Scientist: The target is a DUF177 domain-containing protein from a candidate division KSB1 bacterium.

Target sequence: MLTFQAILEDVAVVKLNFAAIKEGHSCLELDVASVDIDLAEFIEFAYPVHIVHHLDKVSNEIYVKTTLSTSVNLECDVCLDSYKLDLRETIDTILTKDSELVDRGEEEVYLISDSTTEIDITDSIRQSLLLAIPYKKICRENCKGLCPICGVNFNHEQCTCANEKTDSRWEALKNITFENK

Starting minibinder: QKFFKKAGRKFHKLIRILEYFFRQILSKFPNSEEERKLAKKFYLKFLKIAKKLKEAGRKNLKERLEKIFKLQKEFKEFRKKYYKEKREARKKKQ

Folding the sequences together gives this model.
């Protein structure tokens, strides 16, 4: 019978079902809503997620390559406009009977037994999609930005404000990197 | 190219997200003293989160990632309000 948590969430879980998988290659495909992967609180994830699992069963291990495709609604870091971005991500998962490998605490490695028929991968999917959101959120390559004086969005309109000189202290800060040179 | 290298890449990507966020904020608009104080406050909160992520390893990644995204959203909402007020002030002068 389903767990109490799964019942309360009413299929808010994505499970990888491998009970009928035989040796060699298999492929499973499905679509899920953002609520099924607990992303409804993140307004960016307003679109279904397309999931493709490629499984390779070899002896006591199953190697799974999962491809995720979706779109997200983002706000530009420069001009603050809303825009849509398509995402495609891949998760590699190991299902193994080797408990020492799992006990090392590494992500995407799950312990299985002869009685295991499915694994819940919802957290892996959610984390992969959240990390896929680009760190540079720019609506277009040539985004013109906002007027620092009056706030108009130069992508849509113009103003007559003279460009004020930027504070030189801030110009010096543009050259600072935290460790990624 | 093992599954375990991917977990290390997630941490590095998170750090780059946070560095980009604060570099862009500090470099993208003229600041009042109030804006600089608030941006510094968010930056200090970010440094605390990043330090705890490094110390705790990967077992708290979900919680820390959610906190970082929430902090980024809060600052972006401040920018939206600030620039909306500037646009409204411009209309009143004209």
């Amino acid at each position: 019978m389903l767990t109490f948590q799964a019942i309360l969430e009413d299929v808010a879980v994505v499970k990888l079902n491998f009970a009928a998988i035989k040796e060699g290659h298999s492929c499973l495909e499905l679509d899920v809503a953002s609520v099924d992967i607990d992303l409804a609180e993140f307004i960016e994830f307003a679109y279904p997620v397309h999931i493709v699992h490629h499984l390779d069963k070899v002896s006591n291990e199953i190697y799974v390559k999962t491809t995720l495709s979706t779109s997200v609604n983002l706000e530009c870091d420069v001009c603050l406009d809303s825009y849509k971005l398509d995402l495609r991500e891949t998760i590699d998962t190991i299902l193994t009977k080797d408990s020492e490998l799992v006990d090392r605490g590494e992500e995407e490695v799950y312990l299985i037994s002869d009685s295991t028929t499915e694994i819940d991968i919802t957290d892996s999917i959610r984390q992969s999609l959240l990390l896929a959101i680009p760190y540079k959120k720019i609506c277009r390559e040539n985004c013109k930005g906002l007027c620092p004086i009056c706030g108009v969005n130069f992508n849509h309109e113009q103003c007559t404000c003279a460009n004020e000189k930027t504070d030189s202290r801030w110009e010096a800060l543009k050259n600072i990197t935290f460790e990624n040179k | 190219q093992k599954f375990f290298k991917k977990a290390g890449r997630k941490f590095h990507k998170l750090i780059r997200i946070l560095e980009y966020f604060f570099r862009q904020i500090l470099s993208k608009f003229p600041n009042s003293e109030e804006e600089r104080k608030l941006a510094k406050k968010f930056y200090l909160k970010f440094l605390k989160i990043a330090k705890k992520l490094k110390e705790a390893g990967r077992k708290n990644l979900k919680e820390r990632l959610e906190k970082i995204f929430k902090l980024q959203k809060e600052f972006k909402e401040f920018r939206k309000k600030y620039y909306k007020e500037k646009r409204e002030a411009r209309k009143k002068k004209q």

Every structure and binding outcome here is computed rather than measured.

How would R90T change the binder's engagement with the target?

Colleague: It weakens predicted engagement. Position 90 is in the binder's third helix, but neither version has a reliable placement on the target, so contacts cannot explain why.

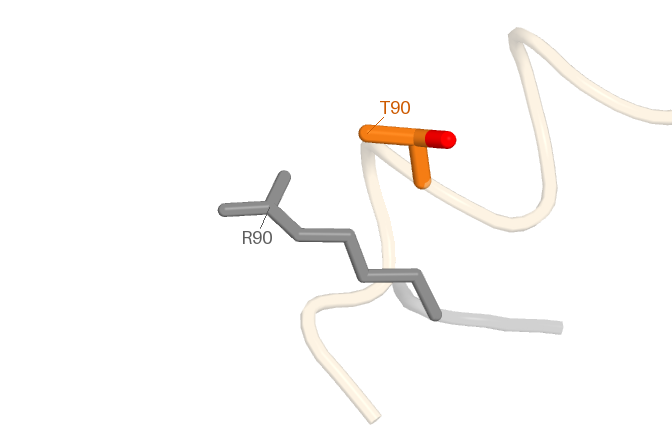
Binder edit R90T, old side chain gray and new orange, with no target residue near enough to appear in blue. Here and below, any dashes link polar atoms that lie close in one sampled model; the description keeps to bonds found in a majority of the models.

Scientist: Do L26F and L61F together tend to improve or spoil binding?

Colleague: They tend to spoil predicted binding. Leucines in the first and third helices become bulkier aromatics, and the binder's placement stays uncertain.

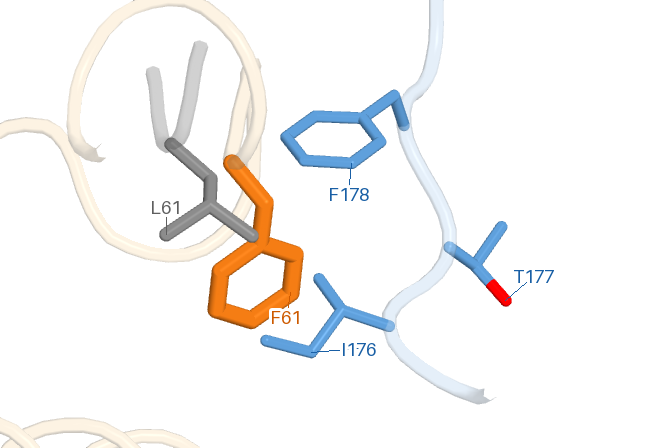
Binder edit L61F with target I176, T177 and F178.

Scientist: If F4L and L61K were the only differences from the parent sequence, would binding remain the same?

Colleague: No, it is predicted to decrease. A loop loses an aromatic ring and the third helix gains a charge, still without a dependable interface to interpret.

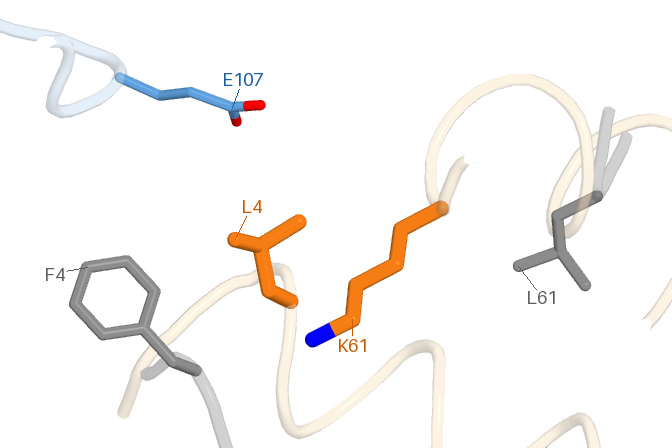
Binder edits F4L and L61K with target E107.

Scientist: Does the variant with L26V and K80E bind more tightly?

Colleague: No, modelled binding is weaker. These edits shorten a first-helix side chain and reverse a third-helix charge. Placement remains unresolved, and the starting design is still the parent sequence.

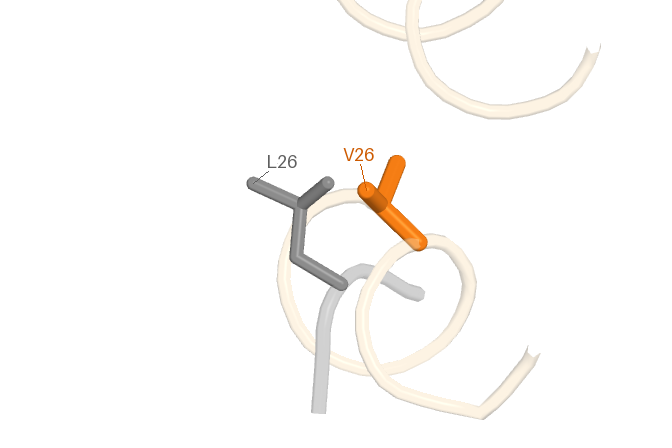
Binder edit L26V, with no target residue close enough to draw.

Scientist: How would K28F change engagement?

Colleague: It greatly strengthens predicted engagement and enters the parent sequence. The binder now takes a definite position on the target, yet F28, in a loop, makes no consistent contact with it. The ring might favor a suitable binder conformation, but that is inference.

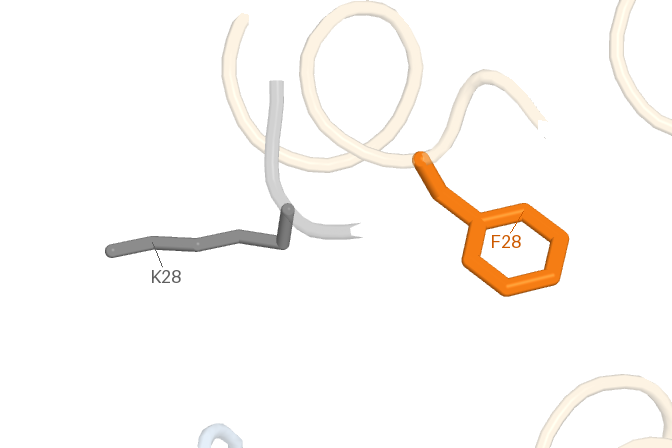
Binder edit K28F, with no target residue within drawing distance.

Scientist: Does R87F tend to help or harm that parent sequence?

Colleague: It harms predicted binding and is dropped. In the third helix, R87 hydrogen-bonds to the backbones of target C150 and G151 and rests against G151 and V152. Phenylalanine keeps only the V152 contact, and packing changes further along the helix. The ring seems a poor exchange for those polar links.

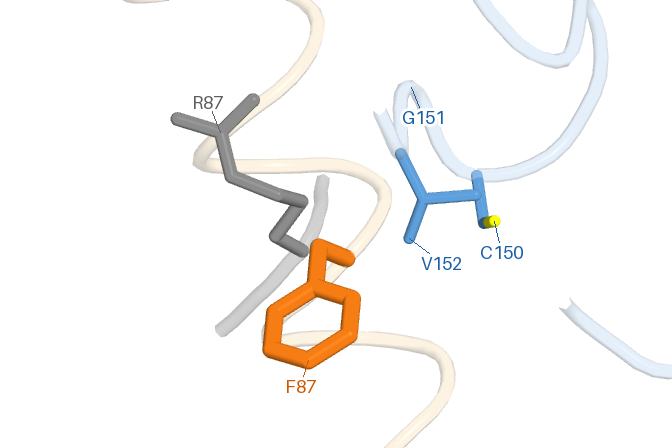
Binder edit R87F with target C150, G151 and V152.

Scientist: If K13R were the only difference, would binding stay the same?

Colleague: Yes, predicted binding is about the same, so K13 stays. Both first-helix residues touch target L131 and hydrogen-bond to its backbone, suggesting that either long, positive side chain can serve.

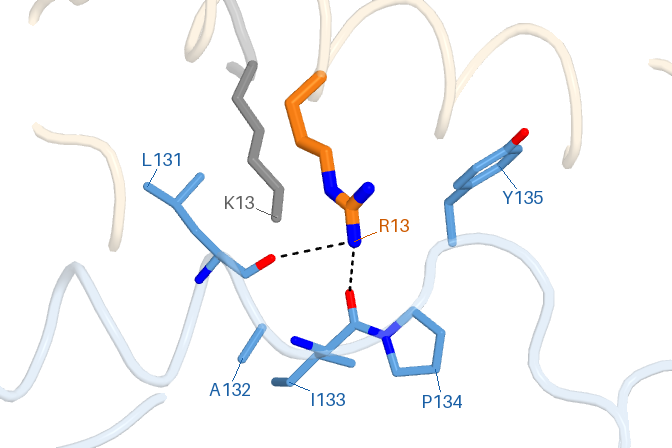
Binder edit K13R with target L131 through Y135.

Scientist: Does the K86N variant hold the target more tightly than the parent sequence?

Colleague: No, computed binding is essentially unchanged, and the edit is not kept. This third-helix position trades packing against target C150 for a hydrogen bond to the I149 backbone. Binder Y83 picks up C150 while R87 loses its bonds to that loop, so gains and losses may cancel.

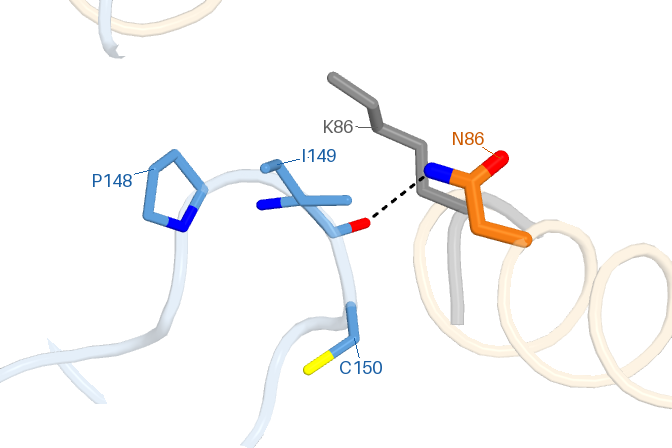
Binder edit K86N with target P148, I149 and C150.

Scientist: What would F3K with K86I do to engagement?

Colleague: Predicted engagement falls sharply, and both are discarded. In the parent sequence, the binder's loop residue F3 lies against target E106, and K86 against target C150. The variant has no reliable placement at all. Neither edit appears alone, so the blame cannot be assigned.

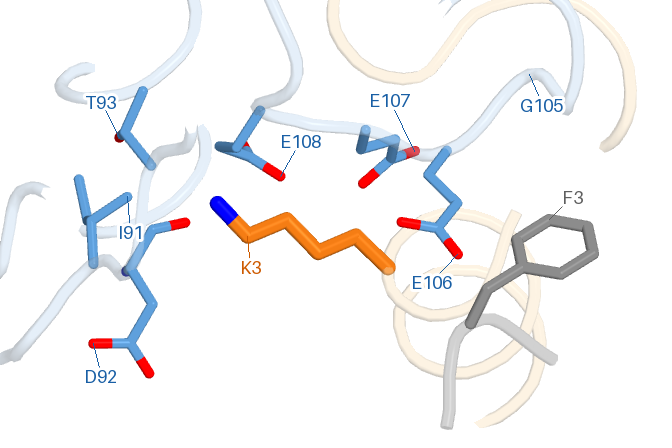
Binder edit F3K with target I91 through T93 and G105 through E108.

Scientist: Does R79V tend to improve or spoil binding?

Colleague: It seems to do neither in the predictions, so R79 remains. Valine preserves this third-helix contact with target L80 but loses the hydrogen bond to the D77 backbone. The binder shifts, and its Y83 gains contacts with target P148, I149 and C150, which may compensate.

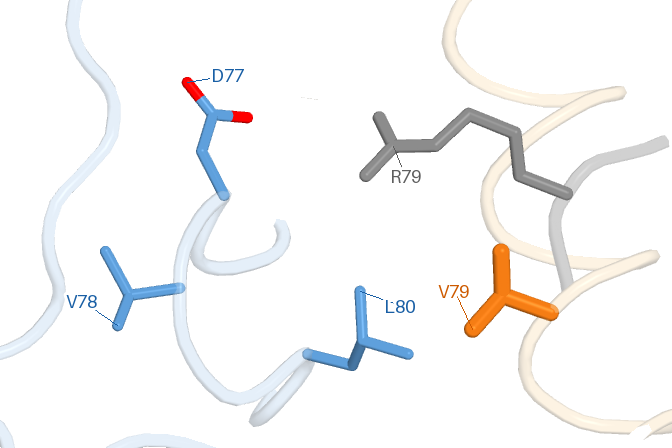
Binder edit R79V with target D77, V78 and L80.

Scientist: With only R16Q and E66Y changed, would binding remain the same?

Colleague: No, it is expected to increase, and both edits carry forward. In the first helix, Q16 touches target Y135 as arginine does. In the third, E66 only grazes target F42, whereas tyrosine packs against F42 and L130 and hydrogen-bonds to Q127. The binder also shifts, its K62 forming a salt bridge with target D123. An aromatic ring plausibly suits that hydrophobic patch better than a carboxylate, though this step isolates neither edit.

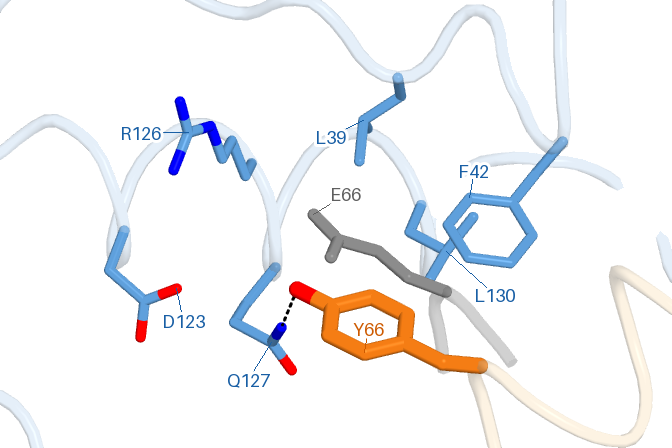
Binder edit E66Y with target residues including F42, D123, Q127 and L130.

Scientist: Does a variant carrying Q72N and K73N bind more tightly?

Colleague: No, predicted binding is weaker, so neither third-helix edit is kept. Position 72 just brushes target K137 either way. K73 hydrogen-bonds to the backbones of target A40 and E41, while asparagine still touches F42 but bonds only to E41. Its shorter reach may matter, although contacts elsewhere disappear too, including binder K13's bond to target I133.

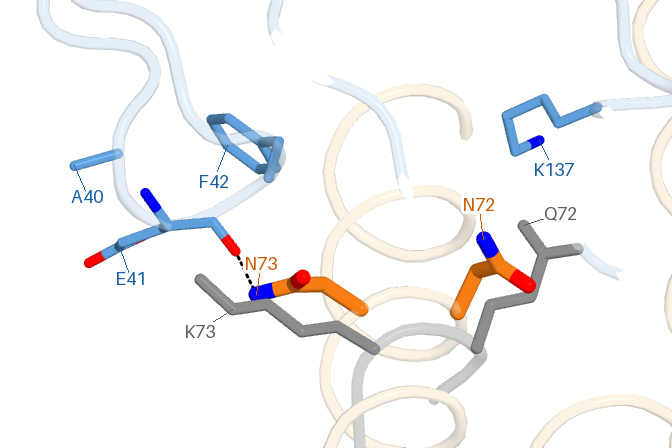
Binder edits Q72N and K73N with target A40, E41, F42 and K137.

Scientist: How would K5V and K62Y alter engagement?

Colleague: They weaken modelled engagement, and the parent sequence stands. Loop position 5 loses a marginal contact with target E106. In the third helix, Y62 packs against target Q127 and L130 but gives up lysine's salt bridge to D123. That charge pair may be worth more than the added packing, though K5V could contribute.

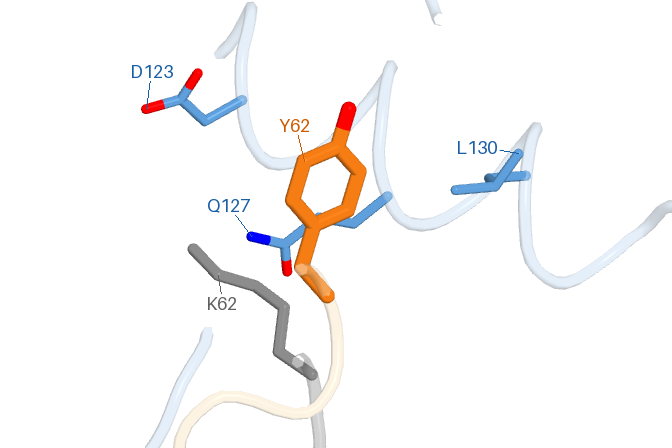
Binder edit K62Y with target D123, Q127 and L130.

Scientist: Do Y82N and R90F tend to improve binding or spoil it?

Colleague: They tend to improve predicted binding, and both third-helix edits join the parent sequence. Position 82 has no persistent target contact before or after. R90 touches target C150, while phenylalanine reaches both C150 and C161. A nonpolar ring may suit these sulfur-containing residues, but an indirect effect of Y82N cannot be excluded.

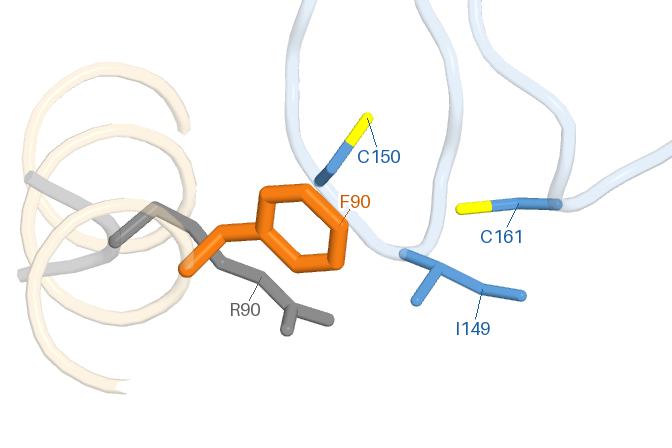
Binder edit R90F with target I149, C150 and C161.

Scientist: If P30I and K41E were the only differences, would binding hold steady?

Colleague: No, it is predicted to decrease, and both are dropped. In a binder loop, I30 gains a contact with target W170 that proline lacks. Binder position 41, in the second helix, has no stable target contact either way. Elsewhere, binder K70 loses its salt bridge to target E41, a possible cause that cannot be traced to either edit.

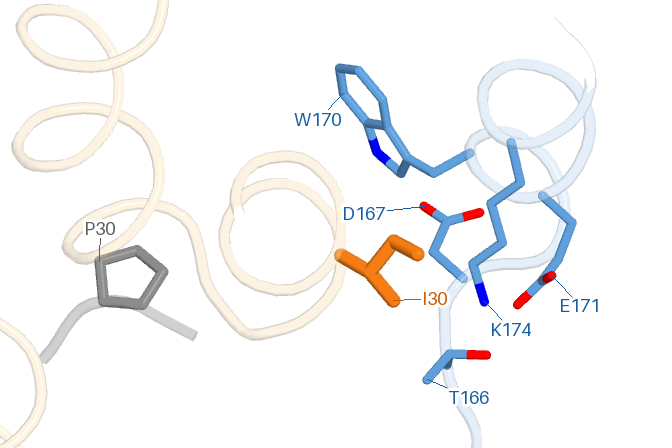
Binder edit P30I with target T166, D167, W170, E171 and K174.

Scientist: Which design is best overall?

Colleague: The one carrying R16Q, K28F, E66Y, Y82N and R90F, which has a confidently modelled interface and far better predicted binding than the start: QKFFKKAGRKFHKLIQILEYFFRQILSFFPNSEEERKLAKKFYLKFLKIAKKLKEAGRKNLKERLYKIFKLQKEFKEFRKKNYKEKREAFKKKQ

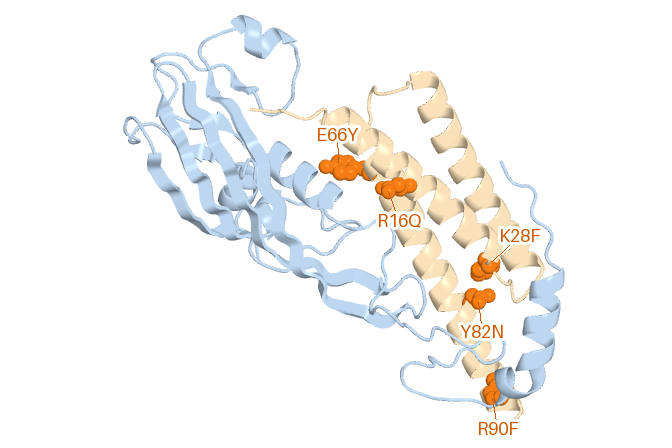
The whole final complex, target pale blue and binder pale orange, with side chains that differ from the start as orange spheres.

Scientist: What does this target want from a binder?

Colleague: The predictions favor hydrophobic and aromatic side chains at binder L65, Y66 and F69, which together cover target F42, I43, L130 and L131. Around them, binder lysines meet acidic target residues: K6 pairs with E108, K10 with E107, K62 with D123, K70 with E41, K76 with D77 and K80 with E75.

They also favor lysine or arginine at binder position 13 to reach the target backbone, and arginine at 87 beside target C150 through V152. Further binder rings extend the interface: F3 against target I94 and E106, Y20 against D77, Y135 and K136, and F90 against C150 and C161. Phenylalanine at 28 brings the one large gain without any steady target contact.

The predictions disfavor phenylalanine at 87 and, above all, F3K combined with K86I. Replacing binder K62 or shortening K73 also looks unfavorable, though that evidence comes only from paired edits.